The target is bS20, a protein of the small ribosomal subunit, from Roseiflexus sp. The binder, a nanobody, sits on a largely helical site that mixes nonpolar side chains with lysines and an arginine, bordered by a loop and the tail of the chain.

Target sequence: MANTKSAEKRIRANARRALRNKMYRSRVKTAIKKAERAIFAGTPNAELVREAMSLLDRAAVKGIIHKNNAARRKSRLAKKFAKATAASPS

Starting nanobody: EVQLVESGGGLVQPGRSLTLSCAASGSTSSLKNAGWYRQAPGKQRELVAAIFDDFIVSADSVKGRFTISRDNAKNSIYLQMNSLRPEDTALYYCARAGSSSGYGAYWGQGTQVTVSS

Predicted starting complex, target first:
Amino acid sequence: MANTKSAEKRIRANARRALRNKMYRSRVKTAIKKAERAIFAGTPNAELVREAMSLLDRAAVKGIIHKNNAARRKSRLAKKFAKATAASPS
Amino acid sequence: EVQLVESGGGLVQPGRSLTLSCAASGSTSSLKNAGWYRQAPGKQRELVAAIFDDFIVSADSVKGRFTISRDNAKNSIYLQMNSLRPEDTALYYCARAGSSSGYGAYWGQGTQVTVSS
């Protein structure tokens, strides 16, 4: 049987990592939803978009999502924001 | 007070190229979040290409043909339009997104691009 103390340390480390990853994923999801809701309501908000972008970048730096996934999601959000700007009454 | 001035439009034949320029002036004139939009007669204004911070997006209809760029020193953005088609005919606008909860606060007067044989 492998060293039980070493196995227990690994289990606790994995649990802490899983919680941290879930926290970042939840923050990213919430930020994207906020930015998209503002866009859908006809009041797109650049600061909400920027917050979502920052959280995607941070999640990628921490290895929570792949950098290509983060870039794809940022591109999608930025395009939605830019399209809403065109639709705004001026 | 921010002003956006577009230039470079004109009448060109299909397949030719044009470069549009947009210069911003004023004490808070950052084009970090800015882009090109167009409106054809009887149609809604639509996105052509935009820069959000360092991120570039473009409409599917212009991908591979149009390239947006920014020159921070000149406080300007550019739109290189290659392989122009009659359906690209429109009034082209430069627009800037605001840094607050408002957006599309600053639009230029537009520059006309006409693609016809």

Residues are numbered sequentially along each chain, not by an antibody scheme, and CDR1, CDR2 and CDR3 are the nanobody's variable loops. Every structure and change in binding here is a computer prediction, not an experimental observation.

What does phenylalanine in place of Tyr103 do? This CDR3 tyrosine rests on the target's Thr43, Pro44 and Thr85.

Prediction: The swap scores level with the starting design and is not kept. The ring now meets target Phe81, Ala82 and Thr85, and its backbone hydrogen-bonds to Thr85. The tyrosine's hydroxyl appears dispensable.

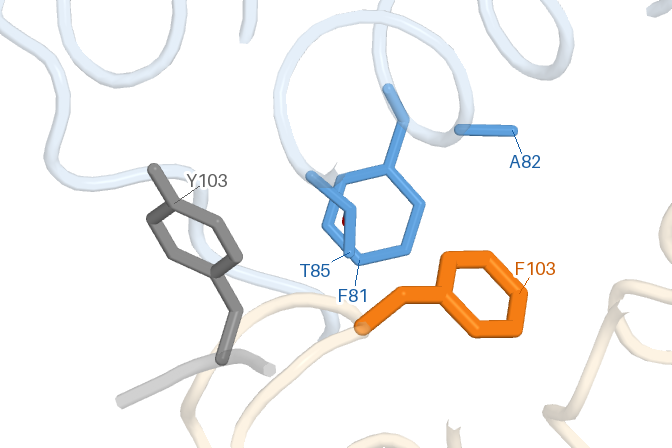
Phenylalanine (orange) in place of Tyr103 (gray), with target Phe81, Ala82 and Thr85 (blue) and the old binder laid onto the new pose. Dashes in these pictures mark polar contacts in a single prediction; some don't hold up in repeat predictions, and the text doesn't count them.

How about valine in place of Tyr103, the same ring that lies against target Thr43, Pro44 and Thr85?

Prediction: Predicted binding is far weaker, and tyrosine stays. No reliable pose emerges, but a short, branched side chain may lack the reach or backbone preferences this loop needs.

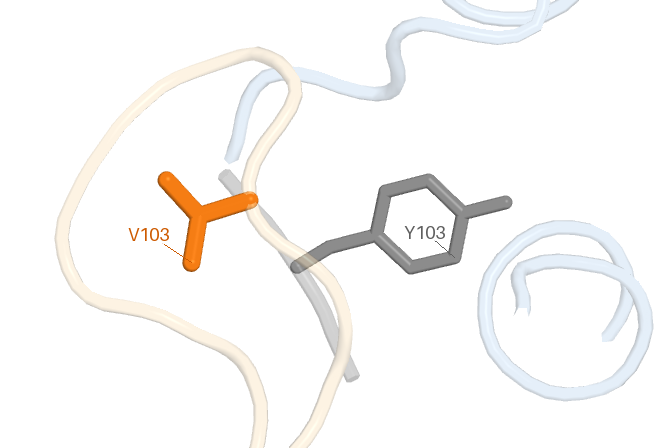
Valine in place of Tyr103, with the old binder laid onto the new pose.

What happens with tyrosine in place of Asn33 and glutamine in place of Asp53? Asn33, in CDR1, only grazes the target's Arg50, while Asp53, in CDR2, forms a salt bridge with it.

Prediction: The pair is computed to be roughly neutral and is set aside. Tyr33 reaches target Phe81, Ala82 and Thr85, and Gln53 lies against Arg50 without pairing charges. New packing may offset the lost salt bridge, or the bridge may matter little.

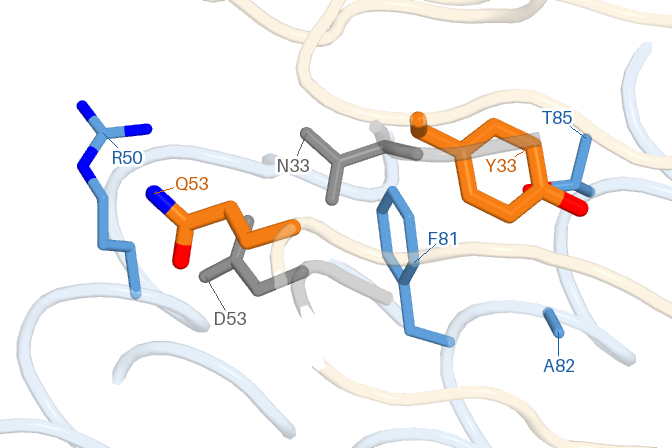
Tyrosine in place of Asn33 and glutamine in place of Asp53, with target Arg50, Phe81, Ala82 and Thr85.

What about arginine in place of Phe55? This CDR2 ring leans on the target's Lys74 and Ser75.

Prediction: The variant scores far below the starting design and is dropped. Its pose is uncertain, though a positive charge would plausibly be unwelcome beside target Lys74.

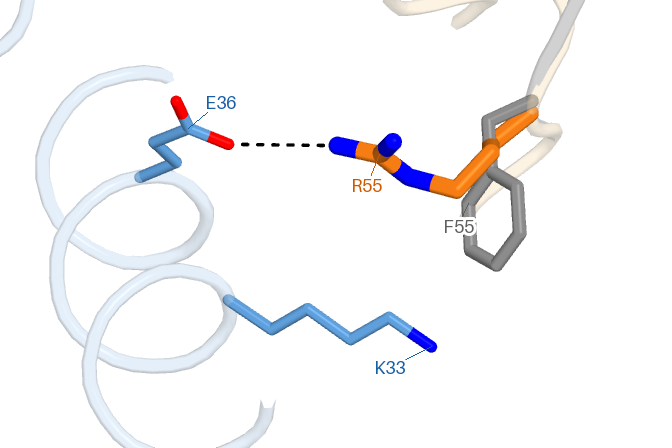
Arginine in place of Phe55, with target Lys33 and Glu36 and the old binder laid onto the new pose.

How does tyrosine in place of Asn33 fare alone? The asparagine makes only glancing contact with target Arg50.

Prediction: Predicted binding is essentially unchanged, so the starting design stands. Tyr33 now settles on target Ala46, while the binder's Phe52 trades target Arg50 for Ala46 and Ala78. Landing in different places in different trials, the tyrosine seems to have no strongly preferred spot.

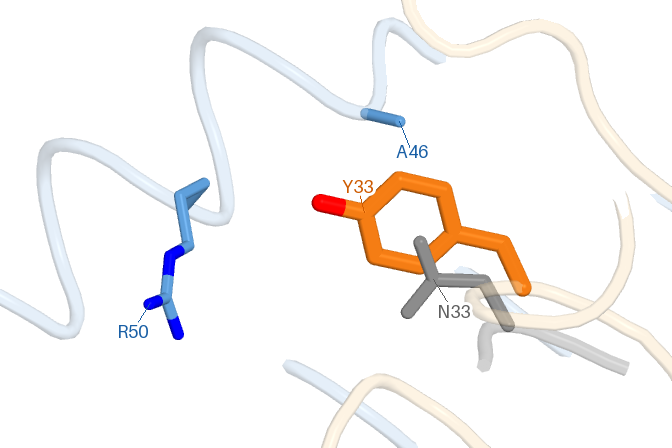
Tyrosine in place of Asn33, with target Ala46 and Arg50.

What comes of threonine in place of Phe55 together with tyrosine in place of Ser58? Both are in CDR2, where Phe55 touches target Lys74 and Ser75, and Ser58's backbone hydrogen-bonds to target Lys79.

Prediction: This pair comes out ahead in the prediction and becomes the best design so far. Thr55 sits against target Ala78, and Tyr58 keeps the backbone bond, which needs no particular side chain. The binder's Phe52 and Tyr103 pick up target Ala46 and Ala82, respectively. A small, uncharged residue at 55 may fit the helix more comfortably, but the trial does not separate the swaps.

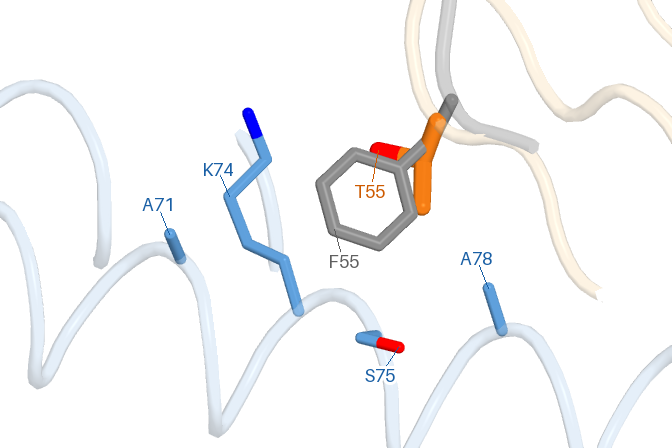
Threonine in place of Phe55, with target Ala71, Lys74, Ser75 and Ala78.

What is the effect of tryptophan in place of Val57 and phenylalanine in place of Gly98? Val57, in CDR2, nestles among target Ser75, Ala78 and Lys79, and Gly98, in CDR3, brushes target Ala46.

Prediction: The combination is computed to be strongly unfavorable and is discarded. The binder cannot be placed with confidence. Both swaps add considerable bulk close to the target, so crowding by either is a reasonable guess.

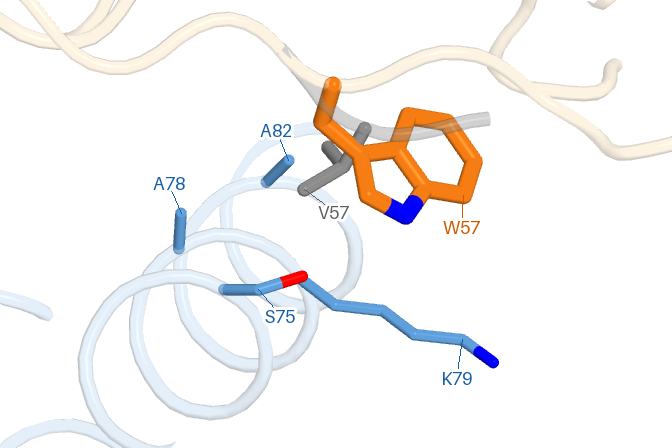
Tryptophan in place of Val57, with target Ser75, Ala78, Lys79 and Ala82.

What follows from phenylalanine in place of Thr55 and proline in place of Ser101? Thr55 touches target Ala78, and Ser101, in CDR3, shares a backbone-to-backbone hydrogen bond with target Ala46.

Prediction: The variant is predicted to bind more weakly, and neither swap is kept. The pose shifts, putting Phe55 on target Met53 and Lys74 and Pro101 on target Asn45. The bond to Ala46 is gone, perhaps because proline restricts the backbone and has no amide hydrogen to donate. Either swap could be responsible for the decline.

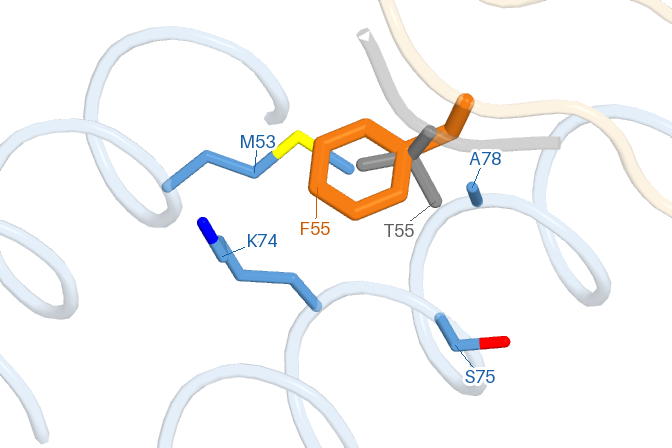
Phenylalanine in place of Thr55, with target Met53, Lys74, Ser75 and Ala78.

And proline in place of Ser101 with valine in place of Gly104? Ser101 has its backbone bond to target Ala46, while Gly104, also in CDR3, has no consistent target contact.

Prediction: This trial scores far below the best design so far and is dropped. There is no trustworthy pose to inspect. Both swaps limit backbone freedom and may together distort the loop.

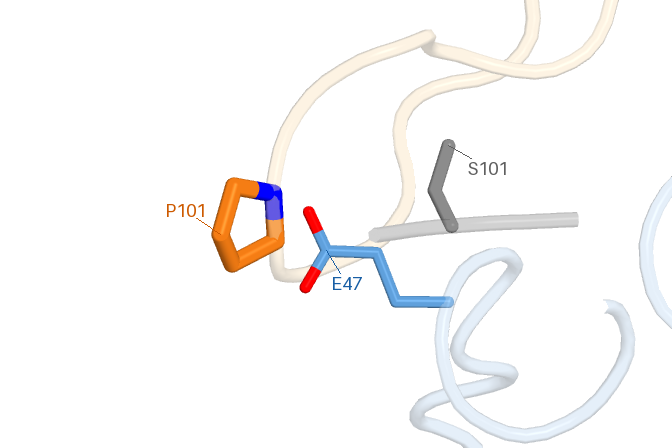
Proline in place of Ser101, with target Glu47 and the old binder laid onto the new pose.

What do asparagine in place of Lys32 and leucine in place of Ser99 do? Lys32, in CDR1, makes no lasting target contact, and Ser99, in CDR3, hydrogen-bonds backbone to backbone with target Glu47.

Prediction: Predicted binding is stronger, and both swaps carry forward. Neither new residue holds a steady contact, so local interactions do not explain the gain. Farther away, the binder's Arg45 bonds to the backbone of target Ala86, and its Trp107 meets target Ala86 and Ser90. Shedding a positive charge near a basic target might also help.

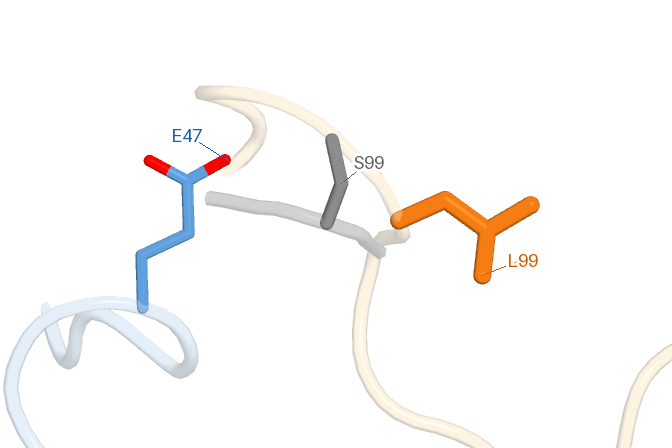
Leucine in place of Ser99, with target Glu47.

How does tyrosine in place of Ala97 fare? This small residue at the base of CDR3 touches the target's Phe81.

Prediction: The swap is computed to be favorable and joins the best design so far. Tyr97 keeps target Phe81 and extends to Thr85, while the binder's Gly102 gains a backbone bond with target Ala46. This swap earns the credit alone, probably because its ring covers helix surface that a methyl group cannot reach.

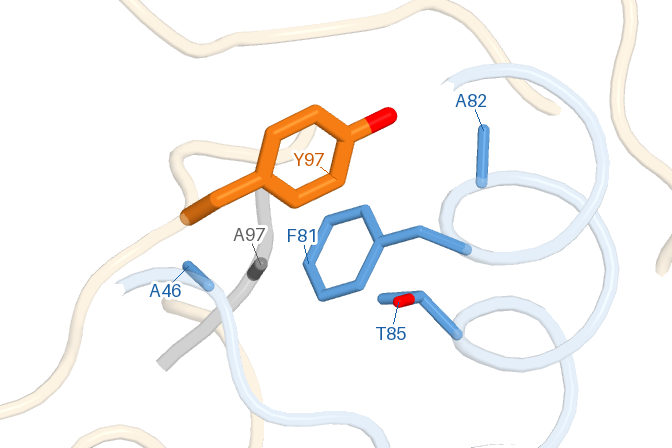
Tyrosine in place of Ala97, with target Ala46, Phe81, Ala82 and Thr85.

What about alanine in place of Asn33 and arginine in place of Tyr103? Asn33 still skims target Arg50, and Tyr103 now rests on target Thr43.

Prediction: The pair comes out about even in the prediction and is not adopted. Ala33 hardly reaches target Arg50, and Arg103 finds no stable partner. New contacts, including the binder's Leu99 on Arg50, may compensate. In this setting, position 103 apparently does not require a ring.

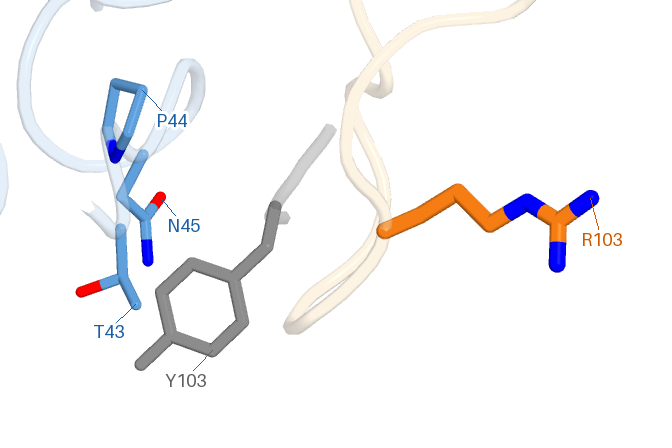
Arginine in place of Tyr103, with target Thr43, Pro44 and Asn45.

What happens with phenylalanine in place of Thr55 and leucine in place of Tyr97? Thr55 currently contacts target Met53 and Ser75, and Tyr97 covers target Phe81 and Thr85.

Prediction: The variant is predicted to bind far more weakly and is discarded. Phe55 lies on target Lys74, Ser75 and Ala78, and Leu97 keeps the tyrosine's partners, but the binder's Phe52 loses target Ala46 and Val49. Bulk at 55 may displace CDR2, or leucine may be a poor stand-in for a flat ring, or both.

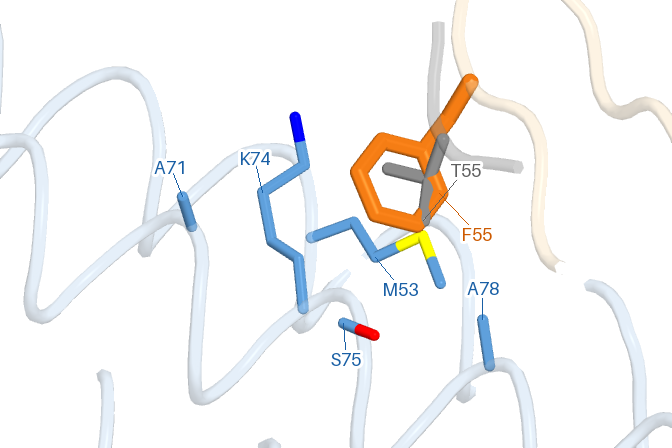
Phenylalanine in place of Thr55, with target Met53, Ala71, Lys74, Ser75 and Ala78.

What does tryptophan in place of Tyr103 change? The tyrosine lies against Thr43 in the target's loop.

Prediction: It scores about the same as the best design so far, and tyrosine remains. Trp103 spans target Thr43, Pro44, Ser88 and Pro89, while the binder's Gly102 loses its bond with target Ala46. Extra contact with a loop and a presumably mobile tail may be worth little.

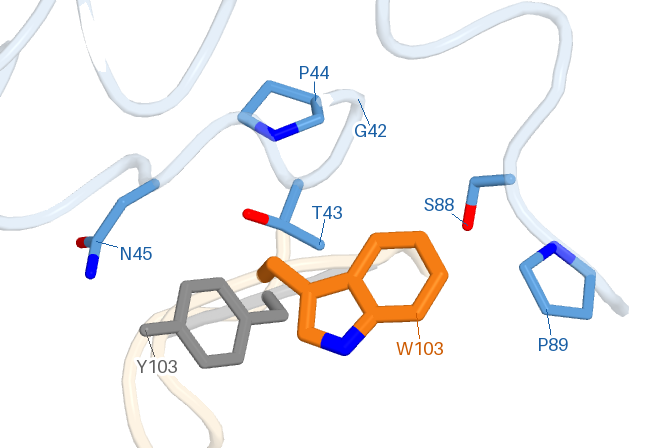
Tryptophan in place of Tyr103, with target Gly42, Thr43, Pro44, Asn45, Ser88 and Pro89.

How about proline in place of Gly104? The glycine now lightly brushes target Pro44 and Ser88.

Prediction: Predicted binding hardly moves, and the swap is left out. Pro104 rests on target Ser88, but the bond between binder Gly102 and target Ala46 again disappears. The gains and losses may cancel.

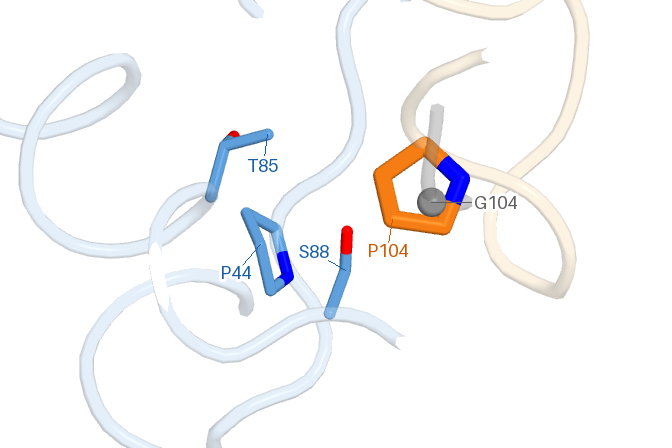
Proline in place of Gly104, with target Pro44, Thr85 and Ser88.

What is the effect of phenylalanine in place of Asn33, which only just reaches the target's Arg50?

Prediction: The variant is predicted to bind more tightly and becomes the best design so far. Phe33 lies against Arg50, and the binder's Phe52 shifts from target Ala46 and Arg50 to Ala78 and Ala82. An aromatic face suits arginine's flat, charged tip, which may explain the gain. Tyrosine offers such a face too, but it settled elsewhere in the earlier design, so its hydroxyl or its surroundings may matter.

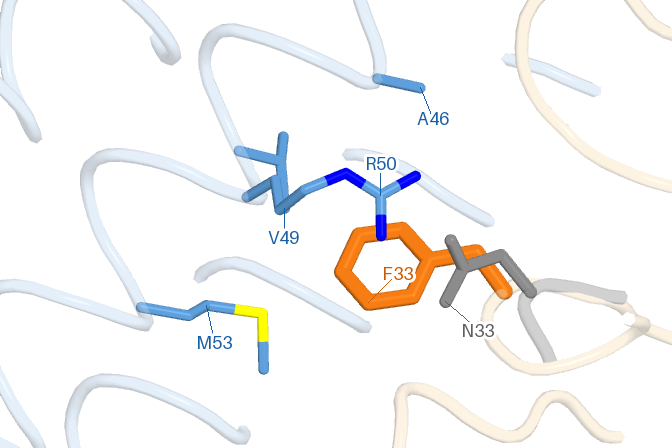
Phenylalanine in place of Asn33, with target Ala46, Val49, Arg50 and Met53.

What comes of isoleucine in place of Phe33 and isoleucine in place of Phe52? Phe33 contacts target Arg50, and Phe52, in CDR2, sits among target Val49, Met53, Ala78, Phe81 and Ala82.

Prediction: The pair comes out behind in the prediction, so both rings stay. Ile33 touches target Ala46, Arg50 and Phe81, while Ile52 no longer reaches target Val49 or Ala82, and CDR3 loses hydrogen bonds. Isoleucine probably fills the nonpolar patch less completely, though either swap could contribute.

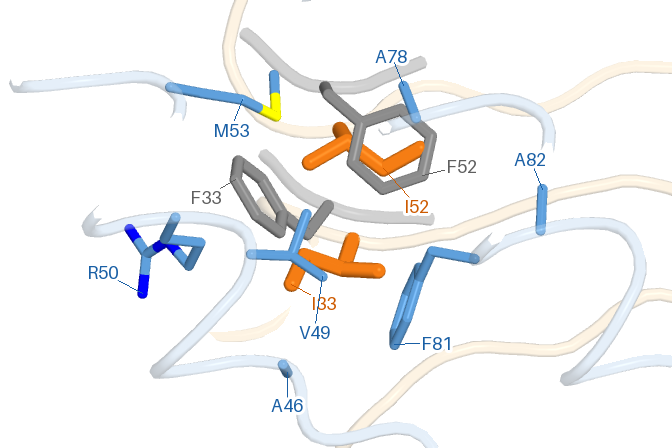
Isoleucine in place of both Phe52 and Phe33, with target Ala46, Val49, Arg50, Met53, Ala78, Phe81 and Ala82.

How does valine in place of Phe33 fare? The ring lies against the target's Arg50.

Prediction: The swap scores slightly below the best design so far and is not kept. Val33 scarcely reaches Arg50. The binder's Phe52 moves back onto that arginine and its Asp53 forms a salt bridge with it, which may soften the loss.

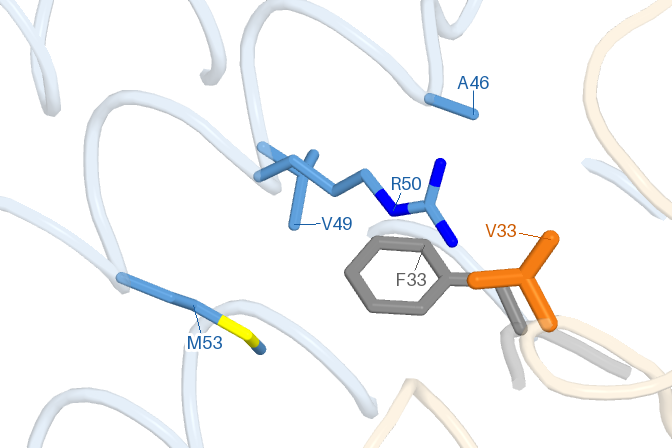
Valine in place of Phe33, with target Ala46, Val49, Arg50 and Met53.

The best design overall carries the new residues Asn32, Phe33, Thr55, Tyr58, Tyr97 and Leu99. It scores far above the starting design, and its interface is predicted with confidence.

Final nanobody: EVQLVESGGGLVQPGRSLTLSCAASGSTSSLNFAGWYRQAPGKQRELVAAIFDDTIVYADSVKGRFTISRDNAKNSIYLQMNSLRPEDTALYYCARYGLSSGYGAYWGQGTQVTVSS

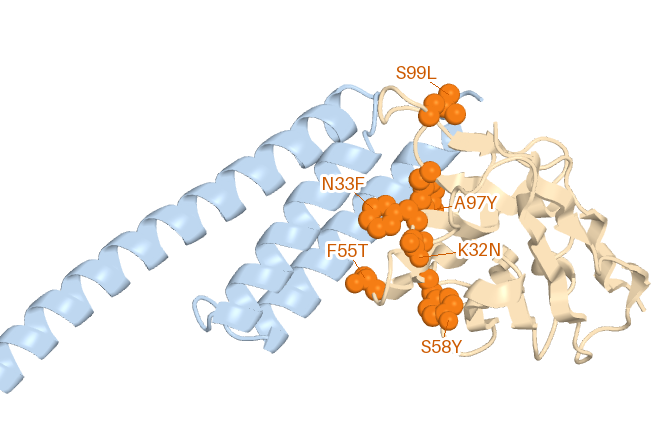
The final complex, with the target pale blue, the binder pale orange and the changed side chains as orange spheres.

Against this target, the predictions favor aromatic rings on the helices: binder Phe52 in the nonpolar patch around target Met53 and Phe81, Tyr97 over target Phe81 and Thr85, and Phe33 against target Arg50. Single swaps support Tyr97 and Phe33, whereas Thr55 with Tyr58, and Asn32 with Leu99, are favored only as pairs. Around this core, the binder's framework residues Tyr37 and Leu47 hold the helix near target Ala82, its Asp54 and Asp60 pair with target Lys74 and Lys79, and its CDR3 backbone bonds to target Asn45, Ala46 and Pro89.

Binder position 55 appears to prefer a small, uncharged side chain, while 103 accepts several large ones without gain. The predictions argue against arginine at 55 and valine at 103 and, on the less direct evidence of paired swaps, against large rings at 57 and 98, proline at 101, and giving up the rings at 52 and 97.